Nanobody mutations against a Costars domain

The binder covers a surface of strands and loops on the Costars domain-containing protein of Adineta steineri. One loop offers an acidic side chain beside an aromatic one, and other segments supply polar groups and exposed backbone.

Target sequence: MDEITRVHRLIRAHGEQGDFGMQMKFGNLIPVYGNNQVDKLSEVLANARKNGFVNYTLKDFLQQDRDEDIYIRLVKTPV

Starting nanobody (VHH): DVQLVESGGGLVNPGGSLRLSCAASGRISDTTVMGWFRQAPGKEREFVVAIFWDDTIYDAVSLEGRFTISRDNAKNTVYLQINSLRPEDTAVYYCASRDDRVGGYSSTSSSYAYWGQGTLVTVSS

In silico complex, binder last:
């Protein structure tokens, strides 16, 4: 399964509604993605944002213990 | 903490235009969302539009595009351009700020922690 597609599905399944649709806090996404794979998750999210599938506020890679309250918002669905 | 000062209100003729300003100072960050609300006499405060750190805009559907928000990050100032003014646009316009990490909706006034004192717009009839 494409990792961007997997993350998108996780946010759809576990997230909440916000201003622009489904969204989920980074800190809440970590345990459903994999507690020992946070660096990979951050890399996948940066890639997904670059390609327009998600959006979030920070320009840097998301870091555990710094950015857990940052919302990841779904934009377009991967095909 | 954030301090907000609105300006630019006044008396205008119907069909006219007005630009409101909201100068922000204090703790502004990448998660700050700036919003405009308005309150007409005898009515509840109504959401107008919000702008996010990345210039993404969330607006009230009922205003049909007559309200345009923009931001000057160098001055920490948000602008509200109001076009085709109607007498029903008469209200006190409030600038407000919230943190995106709070969750909920930017259209909900209780999600905003900091508020300006408002600027009055009067559209003559």
């Amino acid at each position: 399964m494409d990792e961007i597609t997997r993350v998108h599905r996780l946010i759809r399944a576990h997230g909440e509604q916000g201003d622009f649709g489904m969204q989920m806090k980074f800190g809440n996404l970590i345990p459903v993605y994999g507690n020992n794979q946070v660096d990979k998750l951050s890399e996948v999210l940066a890639n997904a944002r670059k390609n327009g599938f998600v959006n979030y506020t920070l320009k840097d890679f998301l870091q555990q213990d710094r950015d857990e309250d940052i919302y990841i918002r779904l934009v377009k669905t991967p095909v | 903490d954030v301090q907000l000062v609105e300006s630019g209100g006044g008396l205008v003729n119907p069909g006219g235009s007005l630009r409101l300003s909201c100068a922000a100072s204090g703790r502004i960050s990448d998660t700050t969302v700036m919003g405009w609300f308005r309150q007409a006499p005898g009515k509840e405060r109504e959401f107008v539009v919000a702008i996010f750190w990345d210039d993404t805009i969330y607006d009230a559907v009922s205003l049909e595009g007559r309200f345009t928000i923009s931001r000057d990050n160098a001055k920490n100032t948000v602008y509200l351009q109001i076009n085709s003014l109607r007498p029903e646009d008469t209200a006190v316009y409030y600038c407000a700020s919230r943190d995106d990490r709070v969750g909920g909706y930017s259209s909900t006034s209780s999600s905003y922690a900091y508020w300006g004192q408002g600027t009055l717009v009067t559209v003559s009839s």

Structures are computed, and so is every verdict on whether a change strengthens, weakens or preserves binding; nothing is measured. Numbering is sequential along each chain, not an antibody scheme. Residues belong to the binder unless marked as the target's. Each mutant is built on, and compared with, the working design, meaning the best so far.

The first mutant pairs F52R in CDR2 with G103K in CDR3. F52 packs on target D19 and F20, while G103 grazes target Y71. With both installed, the binder is predicted to be far inferior, with no reliable pose. Losing the aromatic ring or crowding the glycine site could be responsible.

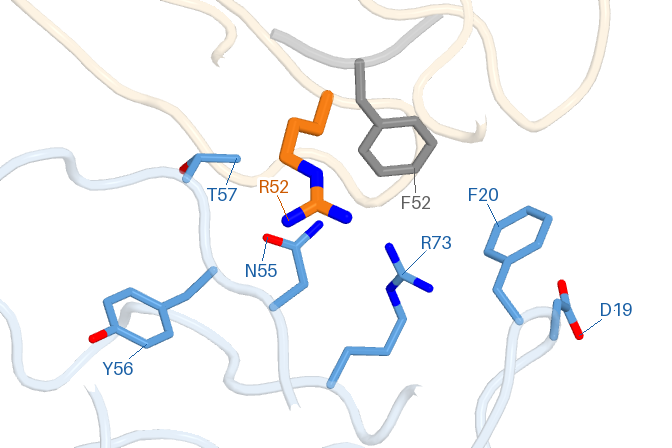
F52R near target D19 and F20, with the old side chain gray, the new one orange and target residues blue. Each close-up shows one of several predicted models, with close polar atoms joined by dashes; the description keeps to bonds found in a majority of the models.

T56Q and I57T alter CDR2, where T56 rests on target F20 and I57 skims it. This mutant gains predicted affinity and becomes the working design. Q56 keeps the packing and hydrogen-bonds to target R73, whose salt bridge passes from D100 to D54. W53 adds contact with target N55, and the D30 backbone bonds to target T57. Glutamine's longer reach plausibly helps, though I57T is not tested separately.

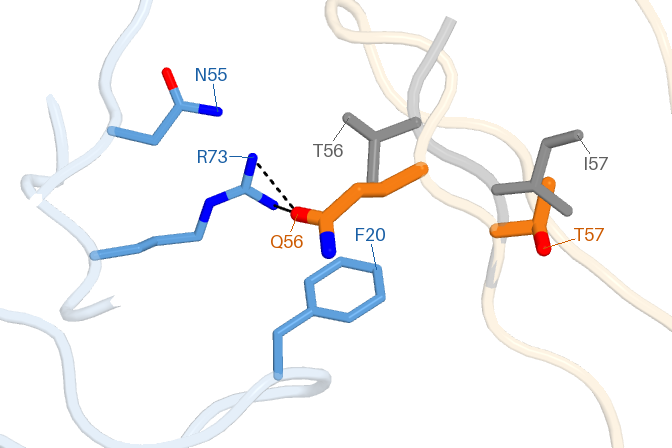
T56Q and I57T with target F20, N55 and R73.

R101S and G103F change CDR3, where R101 lies against target D69 and I70 and G103 brushes target Y71. Together they push predicted binding sharply downward, leaving no dependable pose. Serine lacks arginine's reach and charge, and phenylalanine may not fit.

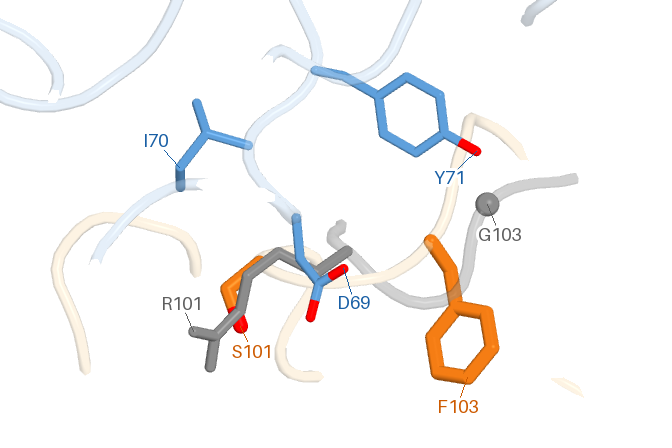
R101S and G103F, overlaid on the earlier pose, with target D69, I70 and Y71.

F52Y and Y58P replace two CDR2 rings that pack on target D19 and F20. Their computed effect is to reduce binding greatly, and no convincing complex forms. Proline removes a backbone NH and may distort the structure supporting this loop.

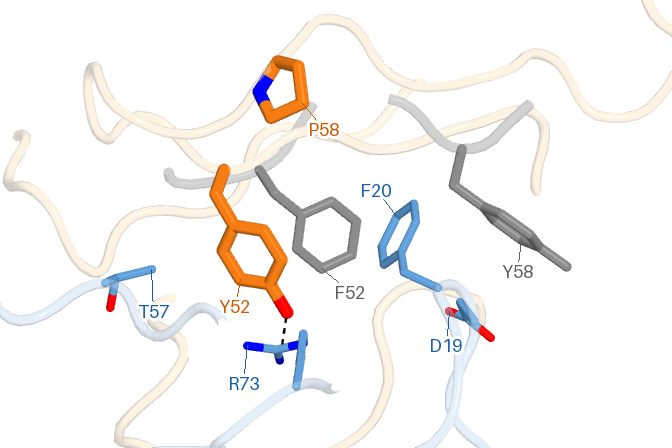
F52Y and Y58P beside target D19 and F20.

S106A and S109L come next, in CDR3. S106 hydrogen-bonds to target D19 through both backbone and side chain; S109 has no lasting target contact. The result is a predicted affinity gain, and both are kept. A106 retains the backbone bond, L109 stays off the target, and W53 loses contact with target R73. The hydroxyl looks dispensable, but these contacts do not explain the gain.

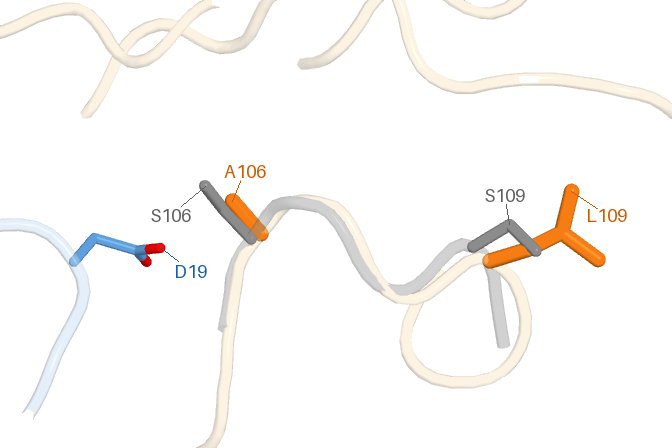
S106A and S109L with target D19.

D30S and Y105N act on CDR1 and CDR3. D30 touches target L58 and bonds through its backbone to target T57; Y105 lies over target G18 and D19. With both present, the modelled hold loosens greatly and the pose is uncertain. Serine could keep a backbone bond, so the lost ring is the likelier cause.

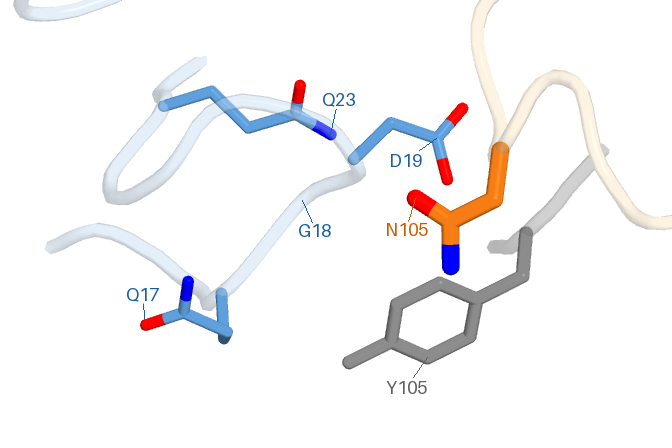
Y105N near target Q17, G18 and D19.

Y58R replaces a ring on target D19 and F20, while D100E lengthens an acid that just reaches target Y71. The binder is expected to be about equivalent, and the working design stands. R58 keeps the packing and adds a salt bridge and hydrogen bond to target D19. E100 pairs with target R73, which W53 touches again, but R101 leaves target I70. Exposed charge pairs may barely repay the cost of shedding water.

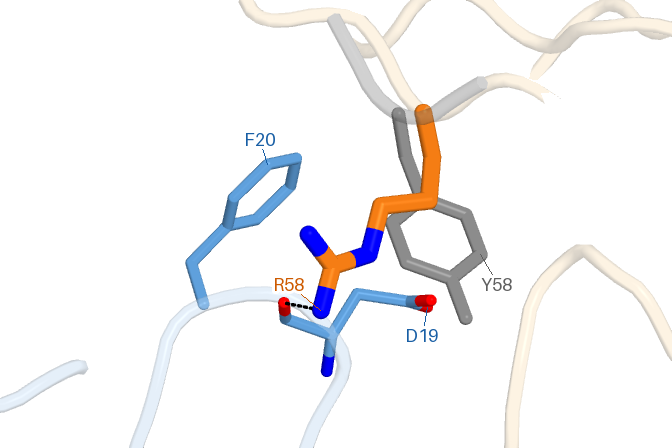
Y58R beside target D19 and F20.

F52Y is now made alone, on the ring against target D19 and F20. The mutant gains predicted affinity and becomes the working design. Y52 preserves the packing and hydrogen-bonds to target D19, while Y105 adds contact with target Q17. The hydroxyl probably supplies the gain, which points to proline as the problem in the earlier pair.

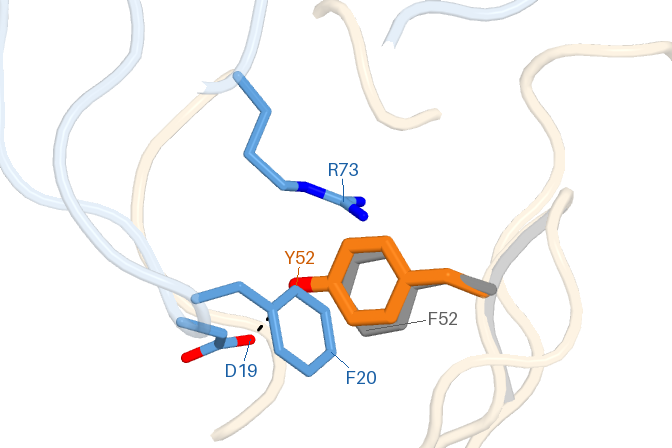
F52Y with target D19, F20 and R73.

Y52R and Y58Q replace both tyrosines on target D19 and F20, including the one hydrogen-bonded to that aspartate. They drive predicted binding steeply downward, with no trustworthy pose. Flexible polar chains probably cover the target's phenylalanine less well.

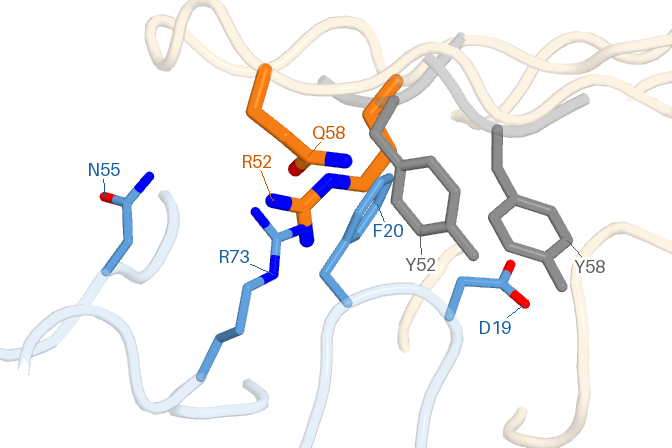
Y52R and Y58Q, overlaid on the earlier pose, near target D19 and F20.

Y58A and Y105H shrink residues that pack, respectively, on target D19 and F20 and on target Q17 through D19. Their effect is to reduce computed binding. A58 scarcely reaches the target; H105 hydrogen-bonds to target D19 but loses target Q17. The new bond apparently cannot make up for the lost packing.

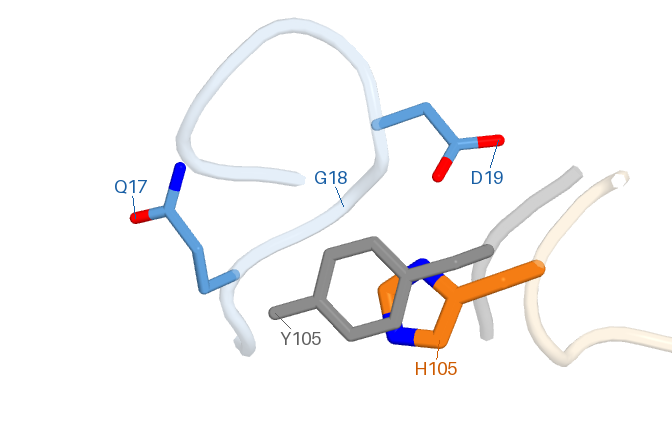
Y105H with target Q17, G18 and D19.

G104Y and Y105V shift the tyrosine one place along CDR3. G104 lightly touches target E16 and Q23, and Y105 covers target Q17 through D19. A large affinity loss is predicted, without a settled pose. A bulky residue at 104 may crowd the loop, while valine offers no flat face.

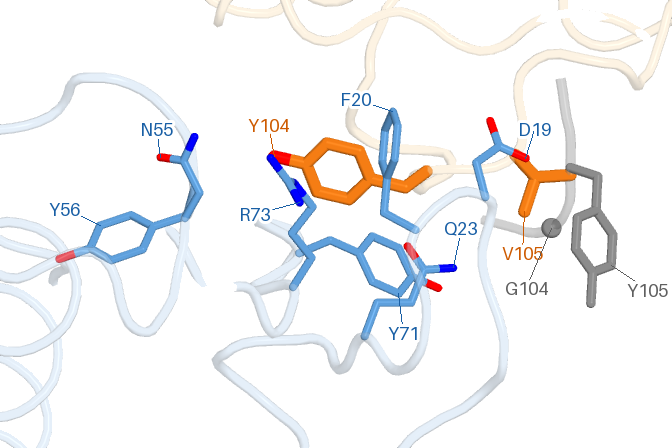
G104Y and Y105V near target D19, F20 and Q23.

W53N removes the CDR2 tryptophan lying along target N55, Y56 and T57, and Y105L removes the ring on target Q17 through D19. With both present, the predicted hold weakens drastically and no clear pose emerges. Stripping two broad contacts at once probably leaves too little packing.

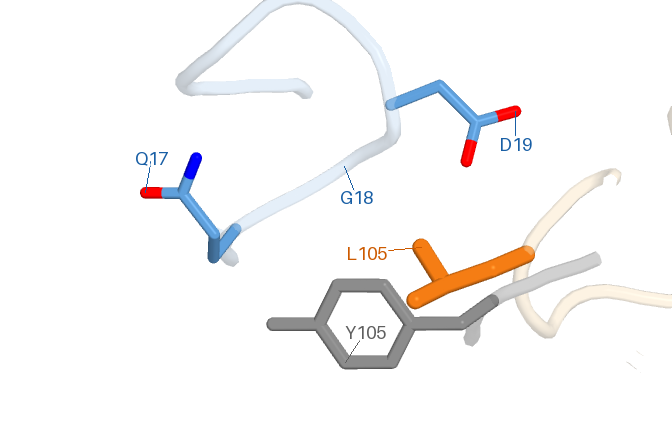
Y105L beside target Q17, G18 and D19.

Y52F and A106Q both concern target D19, which bonds to the Y52 hydroxyl and the A106 backbone. With these installed, the binder is predicted to be much poorer and cannot be placed reliably. Earlier designs dock with F52, so glutamine may be too large at 106.

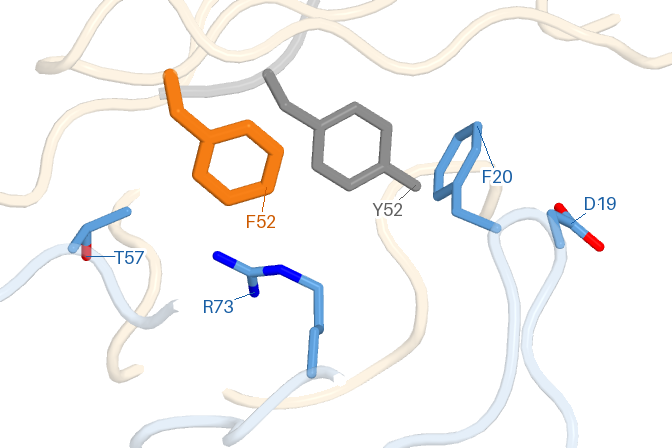
Y52F near target D19 and F20.

Y52R and Y58R substitute arginines for the tyrosines on target D19 and F20. This mutant loses much of its predicted affinity and has no credible pose. R58 was tolerated alongside D100E, so suspicion falls on R52, or on two positive charges crowding near target R73.

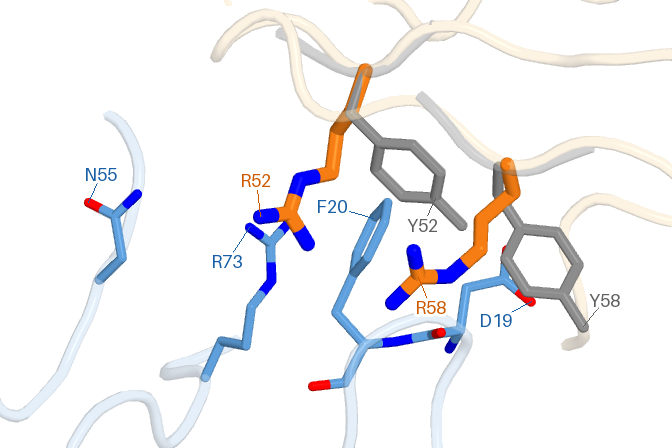
Y52R and Y58R, overlaid on the earlier pose, with target D19, F20 and R73.

Q56N shortens a residue on target F20, and Y58N replaces the ring on target D19 and F20. They push modelled binding downward. Both asparagines keep those contacts and N58 hydrogen-bonds to target D19, but D30 leaves target L58. Short amides may cover the phenylalanine less well, though the contacts do not settle the cause.

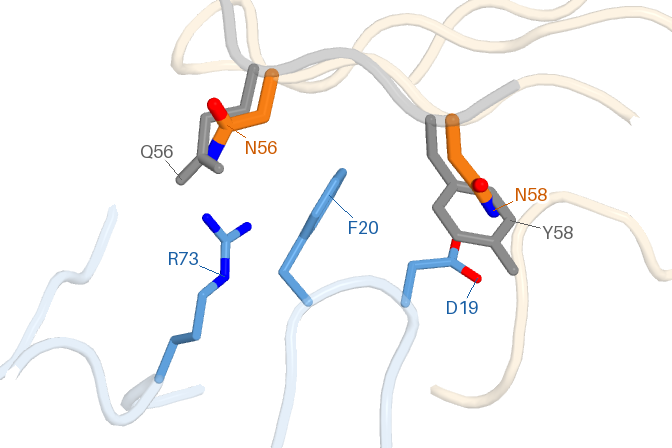
Q56N and Y58N with target D19, F20 and R73.

Y52F removes the hydroxyl bonded to target D19, while D100E extends the acid grazing target Y71. The predicted effect is to reduce binding. F52 still packs, E100 forms a salt bridge with target R73, W53 touches that arginine, and D30 leaves target L58. The bridge apparently does not replace the tyrosine's hydrogen bond.

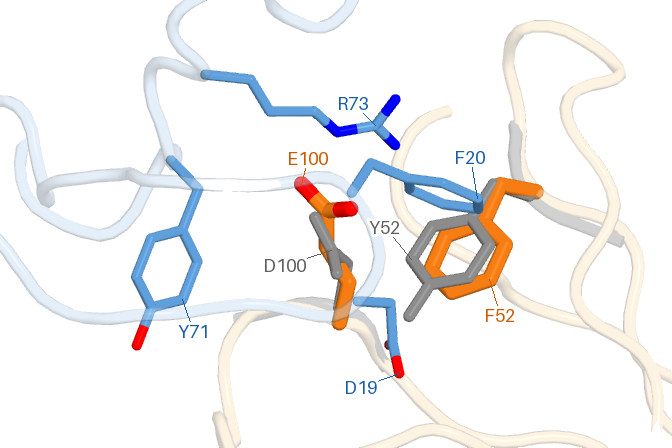
Y52F and D100E with target D19, F20, Y71 and R73.

Y52F is next paired with D54V in CDR2. Y52 bonds to target D19, and D54 hydrogen-bonds to target N55 and forms a salt bridge with target R73. A large affinity loss is predicted. The pose shifts: V54 only skims target T57, F52 moves onto target T57 and R73 while keeping F20, and W53 loses target N55 through T57. New bonds from D100 to target R73 and S107 to target D19 do not compensate, suggesting that D54 anchors CDR2.

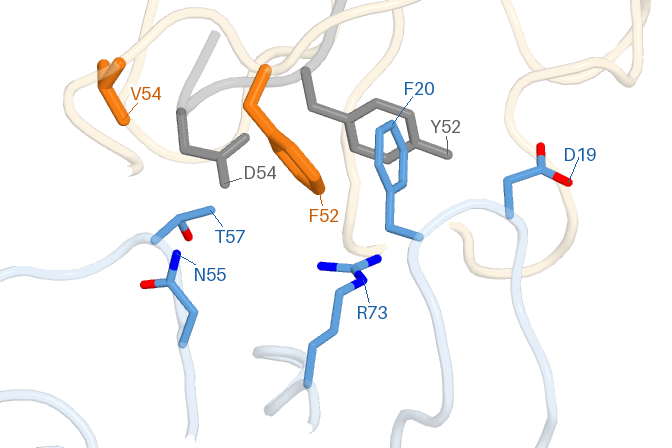
Y52F and D54V with target D19, F20, N55, T57 and R73.

D30R alters the residue against target T57 and L58, and G103A adds a methyl where glycine brushes target E16 and Y71. With both present, the computed hold slackens severely and the pose is unresolved. Charge reversal may hurt, or the loop may need glycine's flexibility.

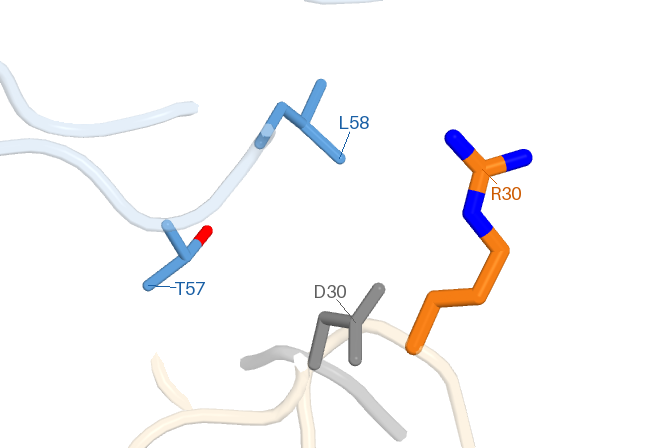
D30R beside target T57 and L58.

Y58T trims the residue on target D19 and F20, while G104P replaces the glycine skimming target E16 and Q23. With both installed, the binder is predicted to be superior, and both are kept. T58 retains the packing. P104 packs on target E16 and makes a backbone-to-backbone hydrogen bond with target D19, and Y105 bonds to the target Q17 backbone, although D30 leaves target L58. Proline may hold CDR3 in a fitting shape, but neither mutation is tested alone.

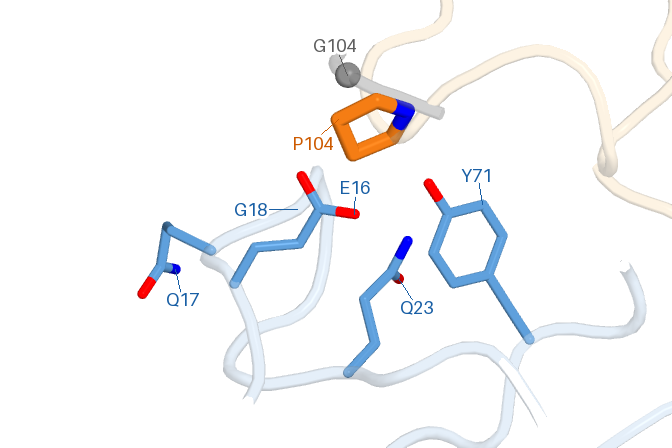
G104P near target E16, Q17, G18 and Q23.

This last mutant is the best overall, carrying F52Y, T56Q, I57T, Y58T, G104P, S106A and S109L. It is predicted to bind far better than the start, with a confidently modelled interface.

Final sequence: DVQLVESGGGLVNPGGSLRLSCAASGRISDTTVMGWFRQAPGKEREFVVAIYWDDQTTDAVSLEGRFTISRDNAKNTVYLQINSLRPEDTAVYYCASRDDRVGPYASTLSSYAYWGQGTLVTVSS

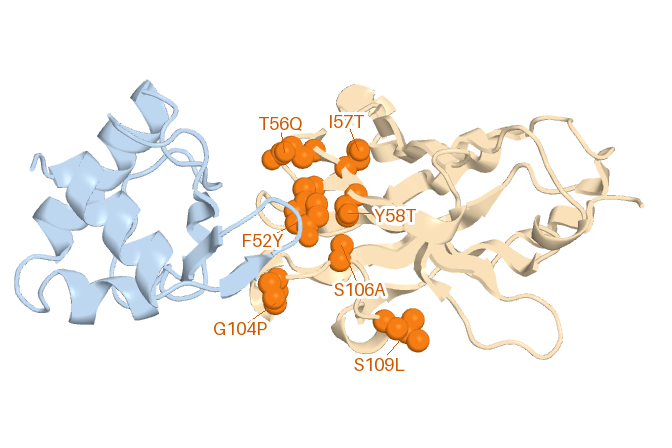
The final complex, with the target pale blue, the binder pale orange and changed side chains as orange spheres.

The predictions favor a binder centered on target D19 and F20. Tyrosine at 52 covers both and bonds to the aspartate, while glutamine at 56 packs on the phenylalanine and reaches target R73. Position 58 should keep its packing but need not be aromatic, as threonine shows. Alongside, they favor tryptophan at 53 on target N55 through T57, and aspartate at 54 engaging target N55 and R73. In CDR3, the preferred set is arginine at 101 on target D69 and I70, proline at 104, tyrosine at 105 and a small residue at 106, with backbone bonds to target D19.

The predictions discourage arginine at 52, proline at 58, and replacing D30, D54, G103 or Y105, although all this evidence comes from paired mutations. Extra salt bridges bring no evident benefit here; the favored designs keep their packing and add well-placed hydrogen bonds.